The target is Cupin 2 conserved barrel domain-containing protein.

Target sequence: MNISEDIGTKLLFENDRVRVWDLALAPGESTGMHRHENDYLYVVIGGGTLRGVSSDGTKREARDMVDGHVQWRDVDGEDVHEAINVGDESWRNIIVELKG

Starting antibody Fv, with VH and VL each numbered sequentially: VH: QVQLQQSDAELVKPGASVKISCKASGYTLDNYTIHWVKQKPEQGLEWIGYINPKFELIKYNEKFKGKATLTADKSSSTAYMQLNSLTSEDSAVYFCKMLPLHYWGQGTTLTVSS VL: DIVMTQSQKFMSTSLGNRVSVTCKASQNVDFFLAWFQQKPGQSPKTLIYSATTRHSGVPDRFTGSGSGTDFTLTINNVQSEDLAEYFCQQLYSVPFTFGGGTKLEIK

Computed backbone of the complex, before any changes:
Amino acid sequence: MNISEDIGTKLLFENDRVRVWDLALAPGESTGMHRHENDYLYVVIGGGTLRGVSSDGTKREARDMVDGHVQWRDVDGEDVHEAINVGDESWRNIIVELKG
Amino acid sequence: QVQLQQSDAELVKPGASVKISCKASGYTLDNYTIHWVKQKPEQGLEWIGYINPKFELIKYNEKFKGKATLTADKSSSTAYMQLNSLTSEDSAVYFCKMLPLHYWGQGTTLTVSS
Amino acid sequence: DIVMTQSQKFMSTSLGNRVSVTCKASQNVDFFLAWFQQKPGQSPKTLIYSATTRHSGVPDRFTGSGSGTDFTLTINNVQSEDLAEYFCQQLYSVPFTFGGGTKLEIK
């Protein structure tokens, strides 16, 4: 199983402290299986509906999120998952990954 | 390089069904969708629907519900579109398209003739 | 459904010129817009996706600009092989609608 170290679709910025990503998913698209090793937050742009999928294939409940929603995630060691856009509109968020 | 190879042109009678295939090669990841698009001569392009084979997620353009049925076989990396109850209005070139990579198949010409 | 309008059905130009093909959405599609080239008798070829990102292998004389509702495909230094029809498609909301197309002729 190939697991990406990229947690977004496009890297926007990086320095010694942070990586900032743009994540964009058309309806029906997924991130692919990817690994988070750092704490991160994301900011939802426009809103939409994502479903998370664990590394073992377990589908989580779909989550509706609104424009401007900010979600913090603590990562203890690593978190390996995939997210799929199950909505009828494209998904976009900005991810700020905190190094160290 | 990613390639999408579609099945050969079809000549069929009204009322029949046809199943068009779209086989992906040169792509090793499984996070993709296959979209189907209709183009009639000198007319625009119409989106029919998509299938995400990994998650069995399917969406249709409302205009094509009942007309088109999308399926996929993950083991052969092949998507299928079945068109039912064919009429002359279904005569067109049908394309598959893969996202997020944005590659197109070569097209399959369908001719419905009495 | 989101209506995509390409107001110019036909455009004529000369080799080396710059042309702009426009596409207008009936409602906001953010940057979820793609441009395709279709040569006579061939399948479409993706030029631009996400409004401004060139697809692999597309020459840099093709550029995409715009966001929201107004989008432009610009072809600099037009070459003879650019004789084609150009389409936009929004990828923001199902159903993913296309513009009507713009045929580029080269004098």
């Amino acid at each position: 199983m190939n697991i990406s170290e990229d947690i977004g679709t496009k890297l926007l910025f990086e320095n010694d402290r942070v990586r900032v990503w743009d994540l964009a998913l058309a309806p029906g698209e997924s991130t692919g299986m990817h690994r988070h090793e750092n704490d991160y937050l994301y900011v939802v742009i426009g809103g939409g509906t994502l479903r998370g999928v664990s590394s073992d294939g377990t589908k989580r409940e779909a989550r509706d999120m609104v424009d401007g929603h900010v979600q913090w995630r603590d990562v203890d060691g690593e978190d390996v998952h995939e997210a799929i856009n199950v909505g009828d509109e494209s998904w976009r968020n900005i991810i700020v990954e905190l190094k160290g | 390089q990613v390639q999408l190879q579609q099945s050969d042109a079809e000549l069929v009678k009204p009322g029949a069904s046809v199943k068009i295939s779209c086989k992906a090669s040169g792509y090793t990841l499984d996070n993709y969708t296959i979209h189907w698009v209709k183009q009639k001569p000198e007319q625009g392009l119409e989106w029919i629907g998509y299938i995400n084979p990994k998650f069995e997620l399917i969406k249709y353009n409302e205009k094509f519900k009942g007309k088109a049925t999308l399926t996929a076989d993950k083991s052969s990396s092949t998507a299928y579109m079945q068109l039912n109850s064919l009429t002359s209005e279904d005569s067109a070139v049908y394309f598959c398209k893969m996202l997020p990579l944005h590659y197109w198949g070569q097209g399959t010409t369908l001719t419905v003739s009495s | 459904d989101i209506v995509m309008t390409q107001s110019q059905k036909f455009m004529s130009t000369s080799l080396g010129n710059r042309v702009s093909v426009t596409c207008k959405a009936s409602q906001n599609v953010d940057f979820f817009l793609a441009w395709f080239q279709q040569k006579p008798g061939q399948s479409p070829k993706t030029l631009i996706y996400s409004a401004t990102t060139r697809h692999s292998g597309v020459p840099d004389r093709f550029t995409g600009s715009g966001s929201g509702t107004d989008f432009t495909l610009t072809i600099n230094n037009v070459q003879s092989e650019d004789l084609a029809e150009y389409f936009c498609q929004q990828l923001y909301s199902v159903p993913f609608t296309f513009g009507g197309g713009t045929k580029l002729e080269i004098k």

All structures and outcomes here are computed predictions, and none has been tested by experiment.

## Trial 1

The mutations are VH tyrosine 50 to arginine and VL leucine 91 to phenylalanine. Tyr50 lies against target Pro27 and Gly28, hydrogen-bonding to the Gly28 backbone, while the Leu91 backbone bonds to target Ser90.

Predicted affinity turns out lower, so the starting sequence remains the working design. Phe91 keeps the backbone bond, but Arg50 makes only a hydrogen bond to the Pro27 backbone. A long, charged side chain may suit this uncharged spot poorly, although the pair leaves the cause open.

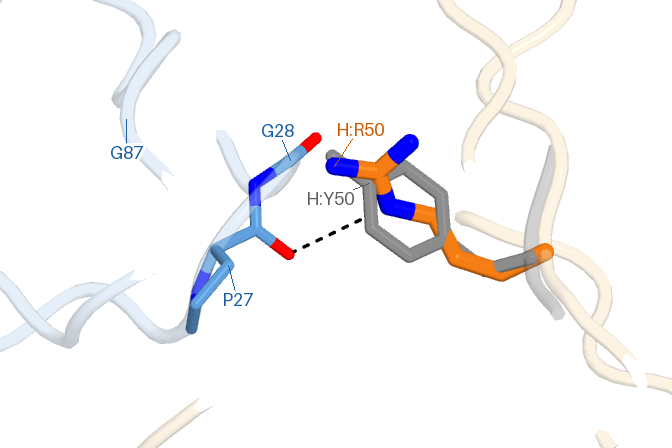
VH tyrosine 50 to arginine near target Pro27 and Gly28, with the old side chain gray, the new one orange and target residues blue. Only one of the repeated predictions is pictured each time, with dashes for its possible hydrogen bonds; the text goes by what most predictions agree on, which may be fewer bonds.

## Trial 2

VL phenylalanine 32 to methionine accompanies VL tyrosine 92 to arginine. Phe32 touches target Ala24 and Ser90. Tyr92 rests against target Glu89, hydrogen-bonds to it, and pairs backbones with Ser90.

The prediction places this variant level with the working design. Met32 touches target Ala26 and Ser90, and the new arginine keeps the backbone bond while forming a salt bridge with Glu89. VL Asp30 and Phe31 lose contact with target Arg92, so gains and losses may cancel.

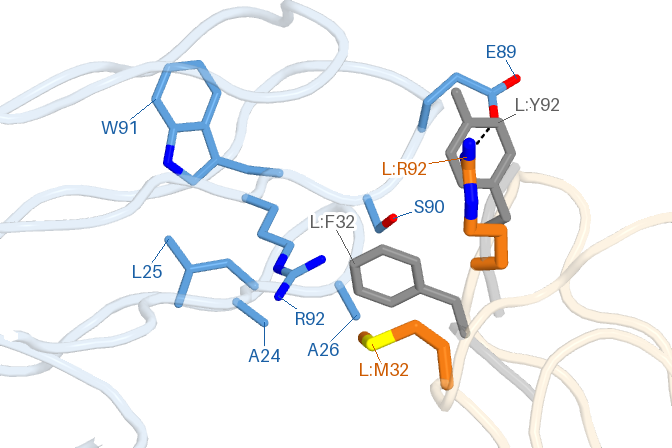
VL tyrosine 92 to arginine and phenylalanine 32 to methionine, near target Ala24, Glu89 and Ser90.

## Trial 3

This trial combines VH leucine 29 to histidine with VH phenylalanine 55 to tryptophan. Leu29 grazes target Asn2, and Phe55 covers target Val53, Glu82 and Ile84.

The pair is predicted to preserve affinity. His29 stays peripheral, while Trp55 keeps the old contacts, reaches target Lys59 and hydrogen-bonds to Glu82. The smaller ring probably supplies what this patch needs already.

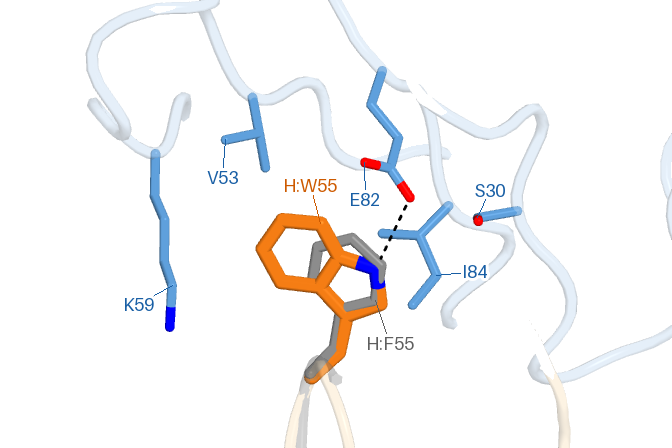
VH phenylalanine 55 to tryptophan beside target Val53, Lys59, Glu82 and Ile84.

## Trial 4

VH leucine 29 to phenylalanine is paired with VL tyrosine 92 to arginine. The leucine sits near target Asn2, and the tyrosine engages target Glu89 and Ser90.

With both introduced, the modelled complex is about as tight as before. Phe29 makes no lasting contact, and the arginine again bridges to Glu89 and retains the Ser90 backbone bond. A salt bridge seems to substitute for the tyrosine's contacts without improving on them.

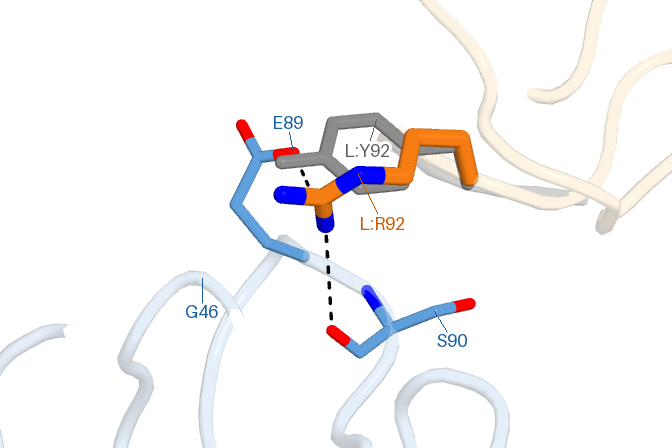
VL tyrosine 92 to arginine beside target Glu89 and Ser90.

## Trial 5

The mutations are VL aspartate 30 to tyrosine and VL valine 94 to asparagine. Asp30 forms a salt bridge with target Arg92. Val94 touches target Pro27 and Asp88 and pairs backbones with the latter.

The model expects binding to fall. Tyr30 gives up the bridge and only brushes target Ile45 and Gly46, while Asn94 holds Asp88 but leaves Pro27. Since the bridge also disappears in trial 2 without net cost, losing nonpolar contact with Pro27 may matter more.

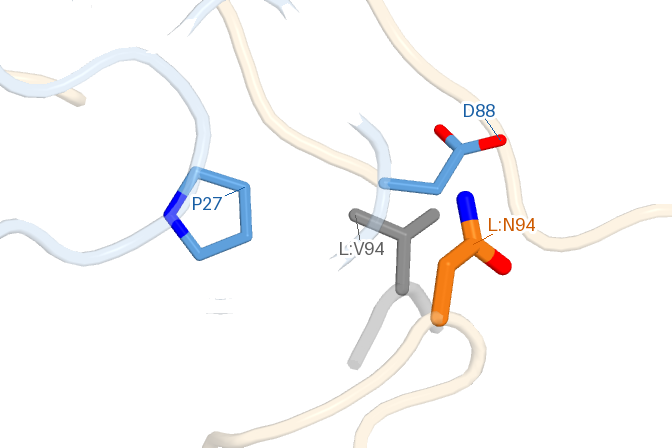
VL valine 94 to asparagine beside target Pro27 and Asp88.

## Trial 6

VH threonine 33 to lysine alters a residue that sits against target Gly28.

This form is predicted to perform far worse than the working design. Lys33 still touches Gly28 and bonds to the target Pro27 backbone, but VH Asn31 shifts from target Gly32 to Ser30, and VL Asp30 and Phe31 lose target Arg92. These distant changes suggest that lysine cannot fit so close to the target backbone without disturbing the whole interface.

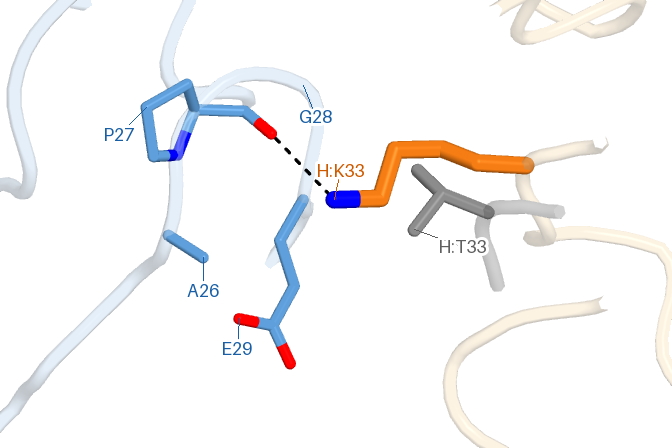
VH threonine 33 to lysine beside target Pro27, Gly28 and Glu29.

## Trial 7

VH asparagine 52 to leucine accompanies VL phenylalanine 32 to leucine. Asn52 hydrogen-bonds to the target Gly28 backbone, and Phe32 meets target Ala24 and Ser90.

Computed affinity comes out much lower. Leu52 only skims target Gly28 and Ile84, and Leu32 rests on target Ala26. New polar contacts form elsewhere, but VH Thr33 loses Gly28 and the bridge to target Arg92 breaks. A leucine side chain cannot replace the Asn52 hydrogen bond, a plausible cause, though neither mutation is tested alone.

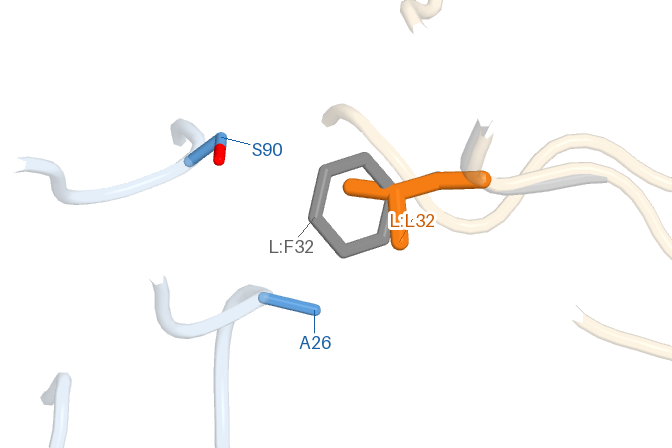
VL phenylalanine 32 to leucine near target Ala26 and Ser90, with the old binder overlaid on the new pose.

## Trial 8

VL phenylalanine 32 to tyrosine is combined with VL leucine 91 to phenylalanine. Both original residues contact target Ser90, Leu91 through its backbone, and Phe32 also touches target Ala24.

The calculation puts the pair level with the working design. Tyr32 lies on target Ala26 and Ser90, while Phe91 loses the backbone bond. Contacts with target Arg92 also go, perhaps offset by a new salt bridge from VH Glu56 to target Lys59.

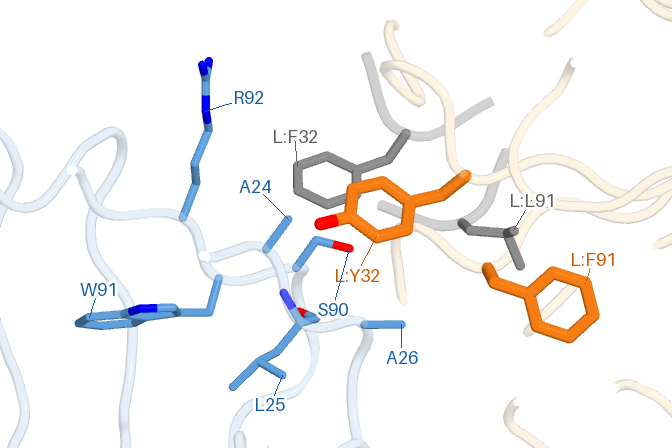
VL phenylalanine 32 to tyrosine and leucine 91 to phenylalanine, near target Ala24, Ala26 and Ser90.

## Trial 9

VL phenylalanine 32 to histidine replaces the ring covering target Ala24 and Ser90.

Affinity is predicted to be preserved. His32 touches Ser90 and hydrogen-bonds to it, but the Ala24 contact and neighboring contacts with target Arg92 are lost. The polar ring apparently trades packing for a hydrogen bond at little net cost.

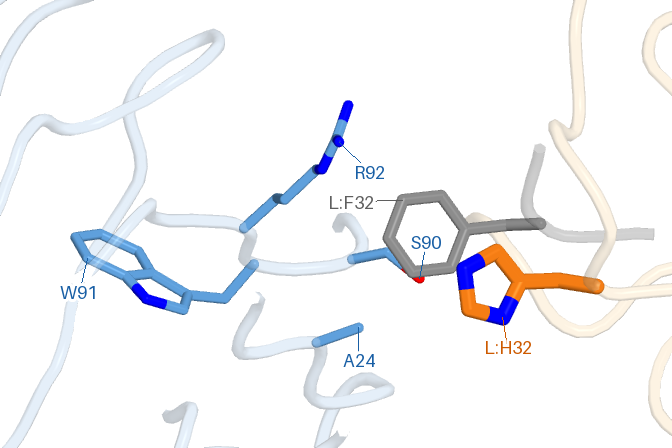
VL phenylalanine 32 to histidine beside target Ala24, Ser90 and Arg92.

## Trial 10

The mutations are VH leucine 57 to tyrosine and VL leucine 91 to proline. Leu57 nestles against target Ile84 and Val86, and the Leu91 backbone bonds to target Ser90.

When they are introduced, the modelled complex is weaker. Yet these contacts all persist, and Tyr57 adds a hydrogen bond to target Arg51. The contacts do not explain the decline, although proline might strain its loop.

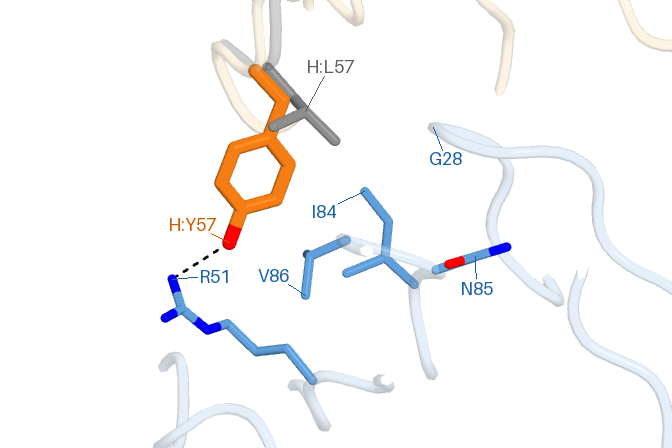
VH leucine 57 to tyrosine beside target Arg51, Ile84 and Val86.

## Trial 11

VL phenylalanine 31 to isoleucine accompanies VL valine 94 to isoleucine. Phe31 leans on target Ala24 and Arg92, and Val94 on target Pro27 and Asp88.

The model expects binding to rise, and both mutations enter the working design. Ile31 only grazes Arg92, while Ile94 keeps the valine's contacts, including the backbone bond. No new contact accounts for the gain, which may reflect an easier fit at either position.

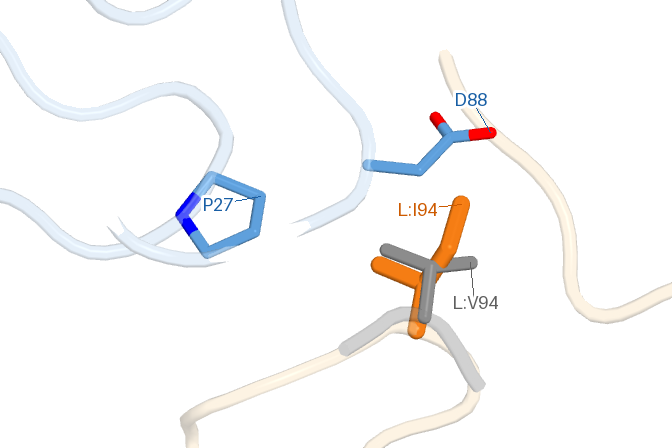
VL valine 94 to isoleucine beside target Pro27 and Asp88.

## Trial 12

VH phenylalanine 55 to histidine changes the ring lying over target Val53, Glu82 and Ile84.

In the prediction, this form performs on a par with the working design, and Phe55 stays. His55 still touches Glu82 and Ile84, and its new hydrogen bond to Glu82 may compensate for losing Val53.

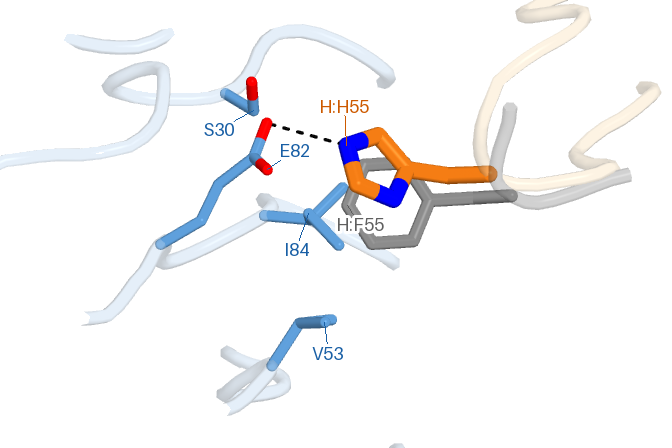
VH phenylalanine 55 to histidine beside target Val53, Glu82 and Ile84.

## Trial 13

VH asparagine 31 to serine is paired with VH tyrosine 50 to valine. Asn31 touches target Gly32, while Tyr50 covers target Pro27 and Gly28 and bonds to the Gly28 backbone.

Predicted affinity turns out higher, and both mutations are carried forward. Ser31 hydrogen-bonds to target Ser30, which VH Phe55 now also touches, and Val50 scarcely reaches Pro27. The tyrosine's contacts are evidently dispensable here. Smaller side chains may let the target loop settle better, but neither mutation can be credited alone.

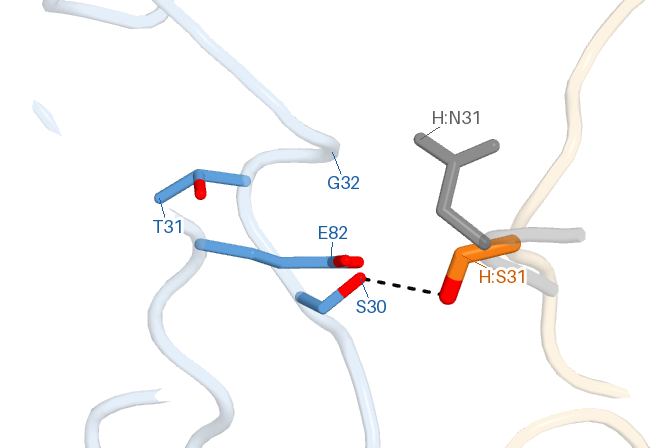
VH asparagine 31 to serine beside target Ser30 and Gly32.

## Trial 14

The mutations are VH threonine 33 to aspartate and VL tyrosine 92 to leucine. Thr33 now touches target Gly28 and Glu29, and Tyr92 engages target Glu89 and Ser90.

The prediction places this variant far below the working design. Its binding arrangement is too uncertain for contacts to be assigned. Aspartate may be repelled by Glu29, and trial 6 already suggests that position 33 is sensitive, but losing the tyrosine could contribute.

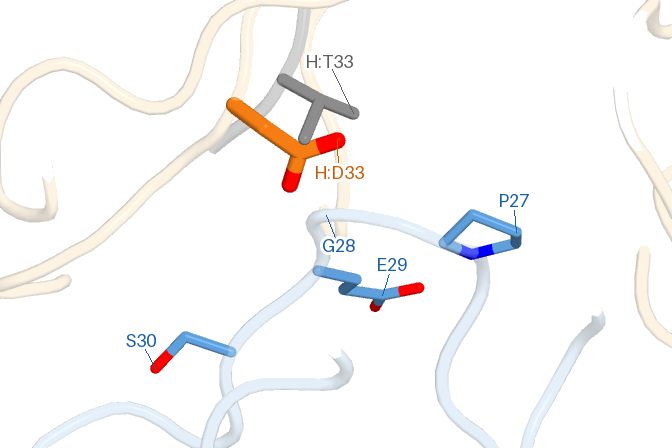
VH threonine 33 to aspartate beside target Gly28 and Glu29.

## Trial 15

VL phenylalanine 96 to leucine replaces a ring resting against target Pro27.

The mutation is predicted to enhance affinity and joins the working design. Leu96 makes only glancing contact with Pro27, so added contact cannot explain the gain. Relief of crowding near the proline is a reasonable inference.

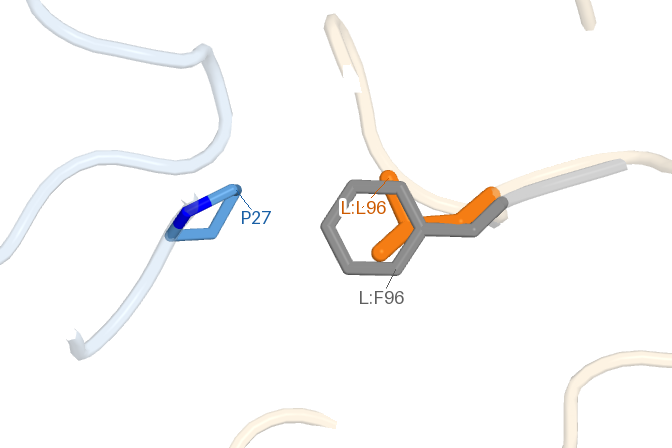
VL phenylalanine 96 to leucine beside target Pro27.

## Trial 16

VL isoleucine 94 to valine restores the starting residue. Ile94 touches target Pro27 and Asp88 and pairs backbones with Asp88.

With valine introduced, the predicted strength of the complex is essentially no different, so Ile94 stays. Valine makes the same contacts. The extra carbon seems to matter little, which points to VL Ile31 as the source of the gain in trial 11, although the surrounding design has since changed.

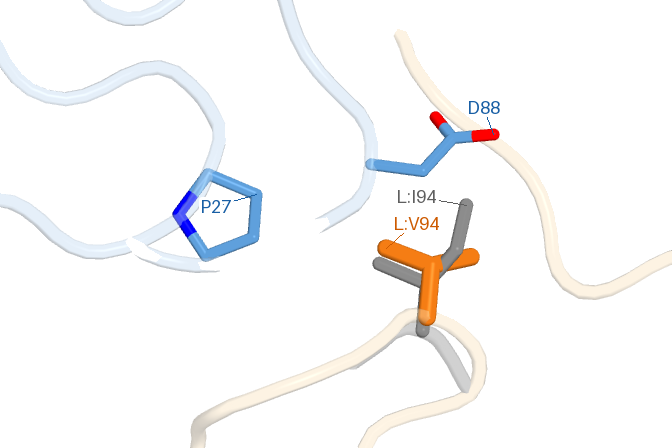
VL isoleucine 94 to valine beside target Pro27 and Asp88.

## What the predictions favor

The best design comes from trial 15 and carries VH Ser31 and Val50 with VL Ile31, Ile94 and Leu96. It is predicted to bind far better than the starting design, and its interface is modelled with confidence.

Final sequence: VH: QVQLQQSDAELVKPGASVKISCKASGYTLDSYTIHWVKQKPEQGLEWIGVINPKFELIKYNEKFKGKATLTADKSSSTAYMQLNSLTSEDSAVYFCKMLPLHYWGQGTTLTVSS VL: DIVMTQSQKFMSTSLGNRVSVTCKASQNVDIFLAWFQQKPGQSPKTLIYSATTRHSGVPDRFTGSGSGTDFTLTINNVQSEDLAEYFCQQLYSIPLTFGGGTKLEIK

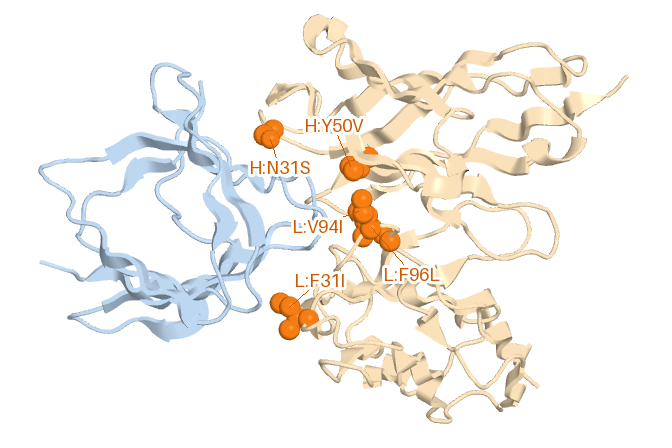
The final complex, with the target pale blue, the binder pale orange and side chains that differ from the start as orange spheres.

Around target Pro27 and Gly28, the predictions favor modest, uncharged side chains: threonine at VH 33, hydrogen-bonding asparagine at VH 52, valine or isoleucine at VL 94, and leucine over phenylalanine at VL 96. VH Val50 is favored together with Ser31, which bonds to target Ser30.

Along target Asp88 to Ser90, VL 91, 92 and 94 supply backbone hydrogen bonds, and VL 92 accepts tyrosine or arginine against Glu89. A ring at VH 55 and leucine at VH 57 cover the nonpolar patch of target Val53, Ile84 and Val86. VL 32 accepts several rings or methionine, and isoleucine appears preferable to phenylalanine at VL 31. Salt bridges join VH Lys54 to target Glu82, VH Lys59 to target Asp88 and VL Asp30 to target Arg92, though the first two are never mutated and the last seems expendable.

The clearest thing to avoid is a charged residue at VH 33. Paired mutations also cast doubt on arginine at VH 50, leucine at VH 52, tyrosine at VH 57 or VL 30, proline at VL 91 and asparagine at VL 94. Overall, the predictions favor keeping the backbone hydrogen bonds and leaving room around target Pro27 over adding bulk to gain contacts.